# Side-chain replacements in a minibinder against an InsJ-like helix-turn-helix protein

The target was the insertion element IS150 protein InsJ-like helix-turn-helix domain-containing protein from Candidatus Hakubella thermalkaliphila.

Target sequence: MPKSVHLRWPSAQERKELERWGRSRSIPVGLWKRAILILDISRGRKLPEVAREIKLDAVNARKWIHRFNEQGLPGLKEREGRGRPSLYETFL

Starting binder sequence: SEEHEELLELYLEEIIRIYNRLAKIERVMERLRAQGNEELYEEVREEYEEHVEAYRYIIAEYEEALAQ

Backbone model:
Amino acid sequence: MPKSVHLRWPSAQERKELERWGRSRSIPVGLWKRAILILDISRGRKLPEVAREIKLDAVNARKWIHRFNEQGLPGLKEREGRGRPSLYETFL
Amino acid sequence: SEEHEELLELYLEEIIRIYNRLAKIERVMERLRAQGNEELYEEVREEYEEHVEAYRYIIAEYEEALAQ
Repeated sequence: MPKSVHLRWPSAQERKELERWGRSRSIPVGLWKRAILILDISRGRKLPEVAREIKLDAVNARKWIHRFNEQGLPGLKEREGRGRPSLYETFL
Repeated sequence: SEEHEELLELYLEEIIRIYNRLAKIERVMERLRAQGNEELYEEVREEYEEHVEAYRYIIAEYEEALAQ
């Protein structure tokens, strides 16, 4: 059992579903990326390596890990806040 | 090892990227406050806090990797 607060250990059922999402050709790309993220981190890969490979912003990747820890699979299915992940950029 | 050094470089790249982004967000927050736009200021401040949390997390992992 991992002692880190970075990623809790996925259950067997959670892992099976994440693997199904990672193989899917019909789900949104965002959900696919989140599934790959959780699976790769659970297998010991480091966040910057995974984030680079799946082209997911590291700040957002950390957010999805946190949501998975708290809410499990439903946390990965929830949409981000309505349209403001880069609000600061509109005022640069 | 080469793999270990490459991992350290990836951590540093992310740390620098987030640091530079934090600086940009701070300047936006200052402008919004000067304009009296408290609602947008608070929304941008939420983005800032998310970046601070990610920054701390990635730095902690970088420090652990350095100890190896």

All structures and effects on binding here were computed, and none was tested experimentally.

## Step 1: I58T

Binder I58, on helix 2, only grazed target L47 and A58. On this prediction, I58T would make binding stronger, so it entered the baseline.

The threonine hydrogen-bonded to target R62. Binder E61 also gained a salt bridge to that arginine, while binder Y57 picked up target K3 and S4. A hydroxyl probably suited this polar spot better than an underused hydrophobic group.

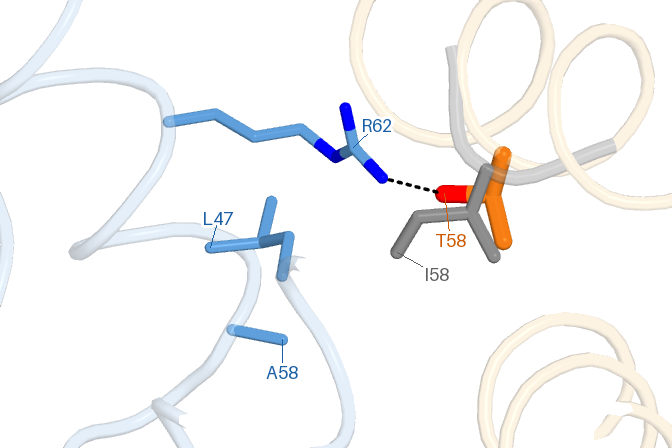
I58T beside target L47, A58 and R62, with the old side chain gray, the new one orange and target residues blue. Throughout, dashed lines are the polar contacts of just the one model drawn; the text counts only contacts that most of the models share.

## Step 2: L10E+K24L+E43A

Binder L10 rested against target P48, E49 and R52, binder K24 against target L92, and binder E43 against target L87. For this variant, the interface was predicted to bind far worse, and the baseline stood.

No reliable bound arrangement emerged. Trading leucine for a negative charge beside target E49 was a plausible cause, though the replacements were not separated.

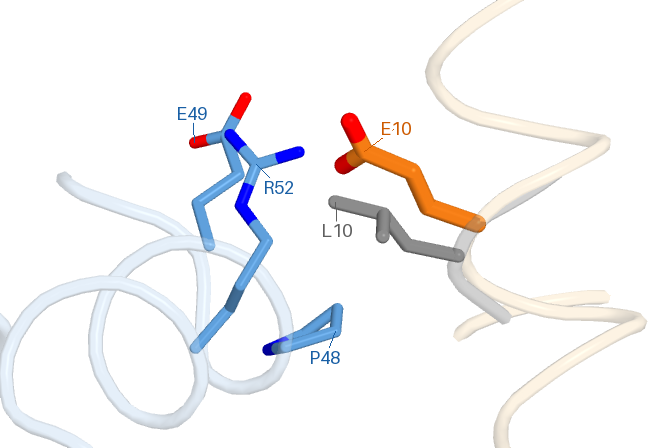
L10E laid onto the earlier design's pose, near target P48, E49 and R52.

## Step 3: L10F+E46H+R56V

Binder L10 contacted target P48, E49 and R52. On helix 2, E46 formed a salt bridge with target R82, and R56 touched target P2. The combination greatly weakened predicted binding and was dropped.

The binder could not be placed with confidence. Phenylalanine may have been too bulky, but removing either charged side chain could also have mattered.

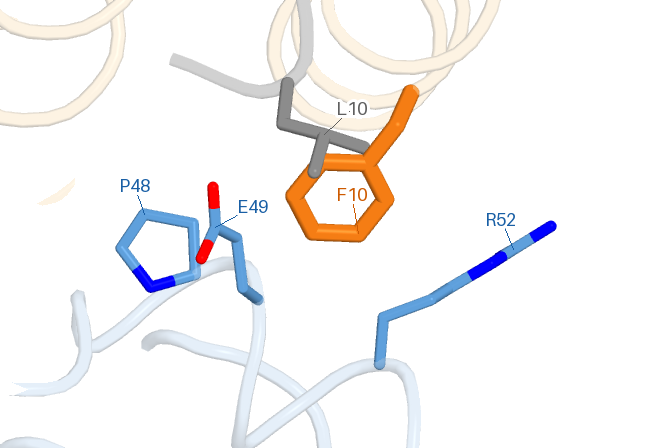
L10F with target P48, E49 and R52.

## Step 4: R21F

Binder R21, on helix 1, formed a salt bridge with target D57 and leaned on target Y88. As modeled, R21F would make binding far weaker, so arginine stayed.

The ring still met target Y88 but could not pair with the aspartate. Binder I25 lost target Y88, binder E43 lost target L87, and binder E47 lost its hydrogen bond to that leucine's backbone. The charge pair apparently helped seat the surrounding interface.

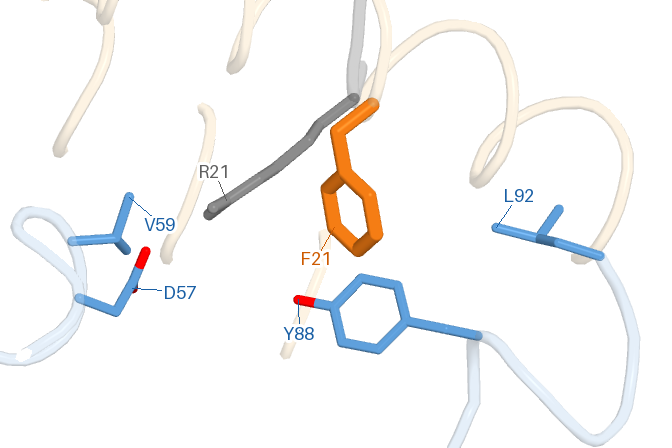
R21F with target D57, V59, Y88 and L92.

## Step 5: R21K+R56K+Y57R

Binder R21 engaged target D57 and Y88, binder R56 touched target P2, and binder Y57 lay along target K3, S4 and V5. This variant was computed to bind far worse and was discarded.

There was no trustworthy pose to inspect. Lysine may have lacked arginine's reach, or the new arginine may have been repelled by target K3 and R62.

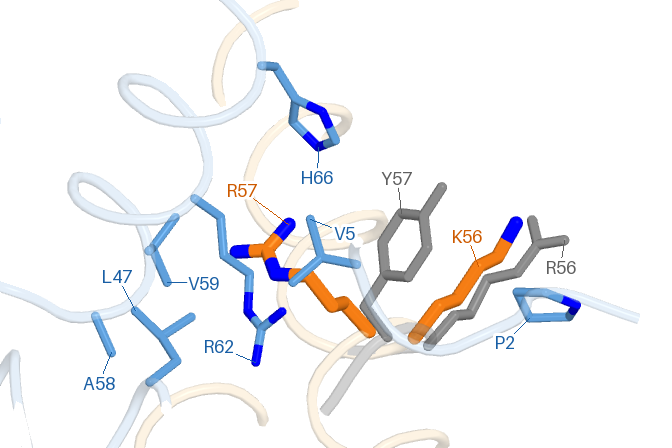
Y57R and R56K laid onto the earlier design's pose, near target P2, V5, R62 and H66.

## Step 6: R21G

This replacement removed the binder side chain that spanned target D57 and Y88. R21G sharply weakened modeled binding and was not kept.

Glycine made no lasting contact, and hydrogen bonds from binder R31 and E47 to the backbone of target F91 and Y88, respectively, disappeared. As with phenylalanine, losing the salt bridge seemed to loosen the hold on the target's C-terminal segment. Glycine may also have destabilized the helix.

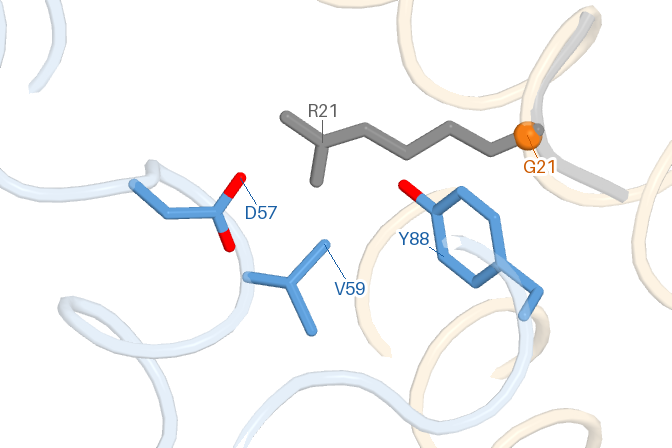
R21G with target D57, V59 and Y88.

## Step 7: I25L

Binder I25, on helix 1, sat against target Y88. On this prediction, I25L would make binding much weaker, so the baseline kept isoleucine.

Leucine had no stable target contact. Target D57 lost its salt bridge with binder R21 and ended up near the like charge of binder E14. Target L87 met binder L40 in place of E43 and V44. Since the two isomers are similarly hydrophobic, side-chain shape was probably what mattered.

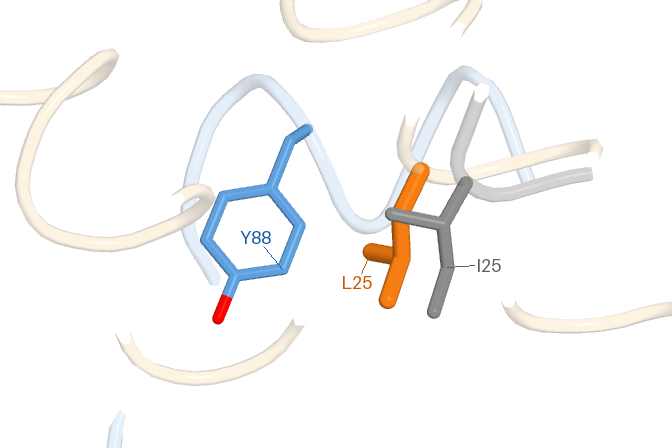
I25L with target Y88.

## Step 8: E6R

Binder E6, early in helix 1, had no consistent partner on the target. For the E6R variant, the interface was predicted to bind about the same, and the baseline was unchanged.

The arginine came close to target R52. Solvent exposure may have softened the repulsion between them.

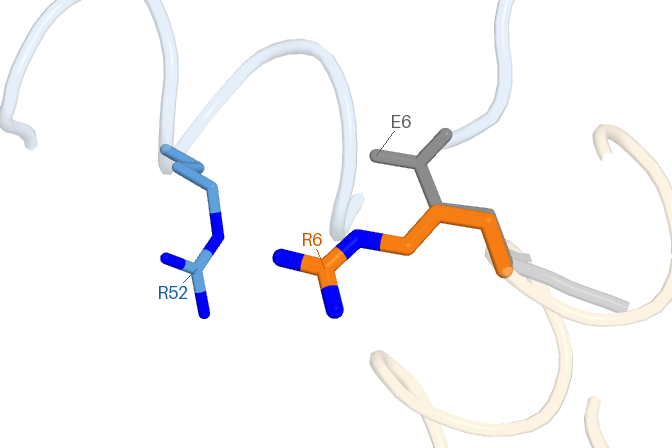
E6R with target R52.

## Step 9: E6R+L40M+Y57E

Binder E6 lacked a regular contact, binder L40 touched target F91, and binder Y57 lay along target K3, S4 and V5. Together, the replacements improved predicted binding, and all three joined I58T in the baseline.

Binder E57 formed a salt bridge with target R62 and a hydrogen bond with target H66, which binder E53 now also touched. Binder M40 stayed on target F91, joined by binder L32 and V44, although binder E43 lost target L87. Binder R6 again sat near target R52.

Glutamate plausibly complemented the basic patch, and flexible methionine may have eased packing around the phenyl ring. Neither was tried alone, so neither could take the credit, while E6R alone had made little difference.

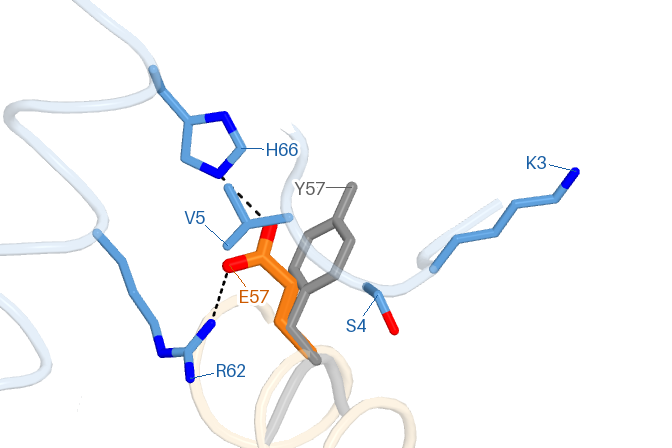
Y57E with target K3, S4, V5, R62 and H66.

## Step 10: R6W+E13Q+R21Q

Binder R6 lay near target R52, which binder E13 just brushed, and binder R21 paired with target D57. By this estimate, the set would make binding weaker, so it was left out.

Tryptophan settled against target R52, binder Q13 held no contact, and binder Q21 only skimmed target D57, V59 and Y88. Binder K24 and E43 gained target L92 and L87, respectively. Given the earlier single replacements, the missing salt bridge was the likeliest cost.

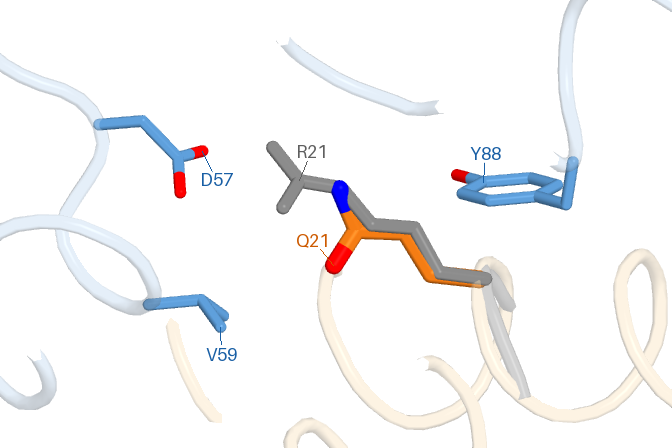
R21Q with target D57, V59 and Y88.

## Step 11: L7I+E47D+E61D

Binder L7 touched target K46 and E49, and binder E47 hydrogen-bonded to the backbone of target S86, L87 and Y88. Binder E61 engaged target S4, V5 and R62. The modeled interface bound worse for this variant, and the baseline held.

Binder I7 and D61 kept those partners, but D47 gave up the backbone bonds and touched target R84 instead. Target F91 lost binder R31, L32 and M40. Aspartate, one methylene shorter, probably could not reach the backbone from position 47, though that replacement was not isolated.

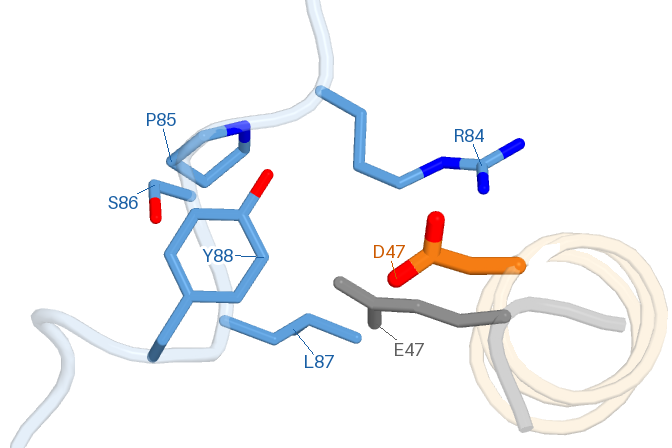
E47D with target R84, P85, S86, L87 and Y88.

## Step 12: Q68E

Q68, the binder's C-terminal residue, made no sustained target contact. Q68E had essentially no effect on computed binding and was not adopted.

The glutamate found no partner either, which likely explained the tolerance. Elsewhere, binder E43 gained target L87 and binder V28 lost target L92.

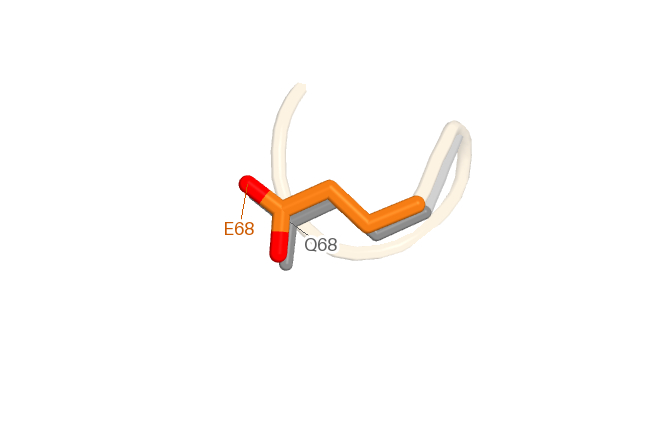
Q68E, with no target residue near enough to draw.

## Step 13: A65E

Binder A65, late in helix 2, had no persistent target contact. On this prediction, A65E would leave binding about the same, and alanine stayed.

Glutamate only grazed target K46. The opposite charges presumably met too loosely to form a useful salt bridge.

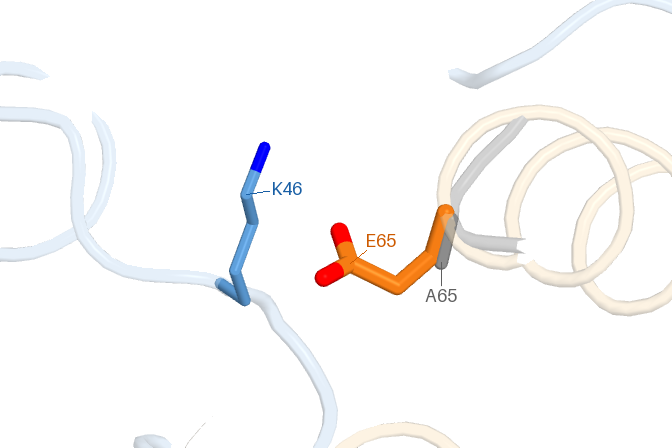
A65E with target K46.

## Step 14: L7F+I25V+E57V

Binder L7 contacted target K46 and E49, binder I25 met target Y88, and binder E57 bonded to target R62 and H66. The variant was predicted to bind far worse and was set aside.

Its placement was too uncertain to assign contacts. Valine could not supply glutamate's polar bonds, and position 25 had already looked sensitive to shape, so several replacements may have contributed.

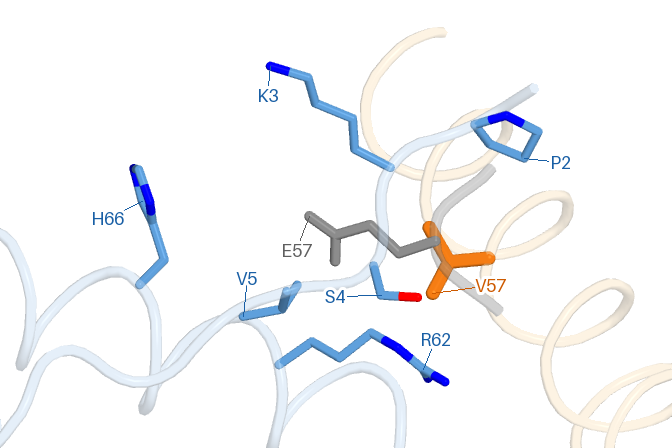
E57V with target P2, K3, S4, V5, R62 and H66.

## Step 15: R21S+V44L+E57Q

Binder R21 paired with target D57, binder V44 nestled among target L87, Y88 and F91, and binder E57 held target R62 and H66. These replacements greatly weakened modeled binding and were not carried forward.

Serine merely brushed target Y88, leucine missed target F91, and glutamine made only a hydrogen bond to target R62. Binder E47 gained a hydrogen bond to target S86 but lost its bond to the backbone of target Y88. A new salt bridge from binder E14 to target R62 apparently could not offset the lost charge pairs and altered packing.

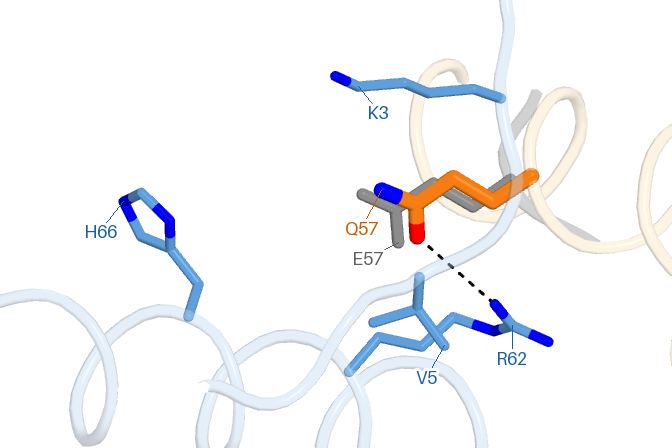
E57Q with target K3, V5, R62 and H66.

## Step 16: E13Q+R31I+E57Q

Binder E13 lightly touched target R52, binder R31 hydrogen-bonded to the backbone of target F91, and binder E57 engaged target R62 and H66. As computed, this set would make binding far weaker, so the baseline remained.

The binder adopted a different pose, with its Q13 grazing target R25 and its I31 and Q57 lacking stable partners. Removing polar anchors at both ends of the interface may have allowed the shift.

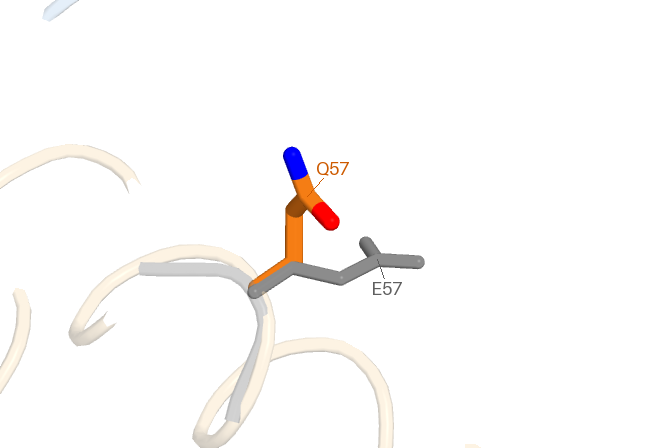
E57Q with the old binder laid onto the new pose and no target residue close enough to draw.

## Step 17: K24M+L32I+A54S

Binder K24, L32 and A54 rested against target Y88, F91 and V59, respectively. For this variant, the interface was expected to bind far worse, and it was not retained.

Methionine touched target Y88 and L92, and isoleucine kept target F91, but serine lost target V59. Nearby, binder E53 lost target H66, and binder E57 lost its salt bridge to target R62. A hydroxyl facing a hydrophobic valine may have unsettled this stretch, although the other replacements could not be excluded.

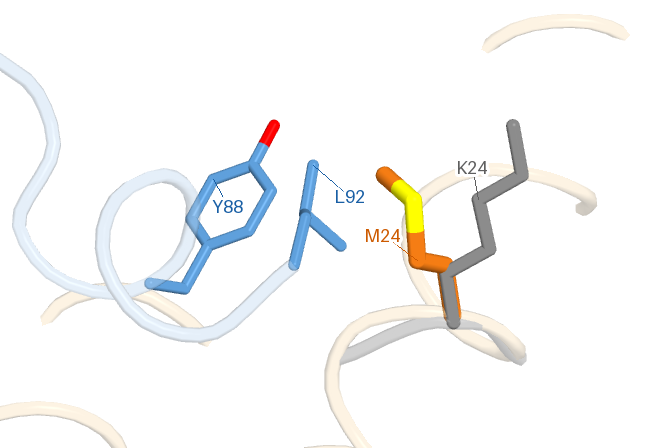
K24M near target Y88 and L92, with the old binder laid onto the new pose.

## The resulting design

The best design came from step 9 and carried E6R+L40M+Y57E+I58T. It was predicted to bind far better than the start, with a confidently modeled interface.

Final binder sequence: SEEHERLLELYLEEIIRIYNRLAKIERVMERLRAQGNEEMYEEVREEYEEHVEAYRETIAEYEEALAQ

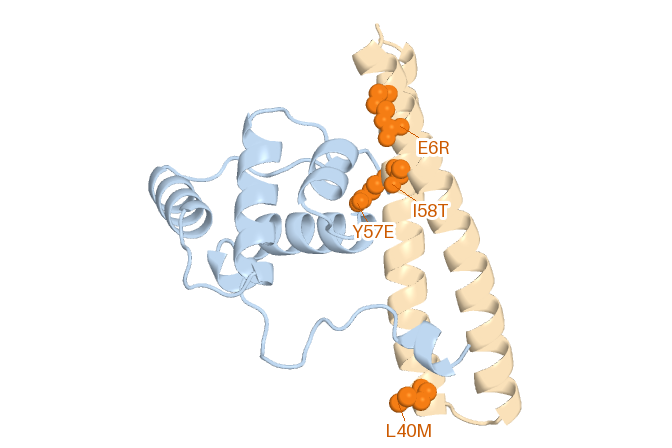
The whole final complex, with the target pale blue, the binder pale orange and side chains that differ from the start as orange spheres.

## What this target wanted from a binder

The predictions favored arginine at binder position 21, paired with target D57, and isoleucine at binder position 25, against target Y88. Single replacements supported both. Around target R62, they favored a polar, acidic face on helix 2: threonine at 58, supported on its own, and glutamates at 57 and 61, supported by contacts and combined replacements.

On similarly indirect evidence, the models favored binder E47 and R31 for bonding to the target's C-terminal backbone, with hydrophobic binder V28, L32, M40 and V44 around target F91. Binder L7 and L10 covered the area around target E49, while binder I18, H51 and a small A54 met target V59.

The predictions argued against removing the charge at binder position 21 and, less directly, at 57. They also warned against assuming that conservative replacements were safe: I25L was very costly alone, and E47D and A54S each belonged to a set with weaker predicted binding. Changing charge at peripheral binder positions 6, 65 and 68 was tolerated but offered no predicted gain by itself.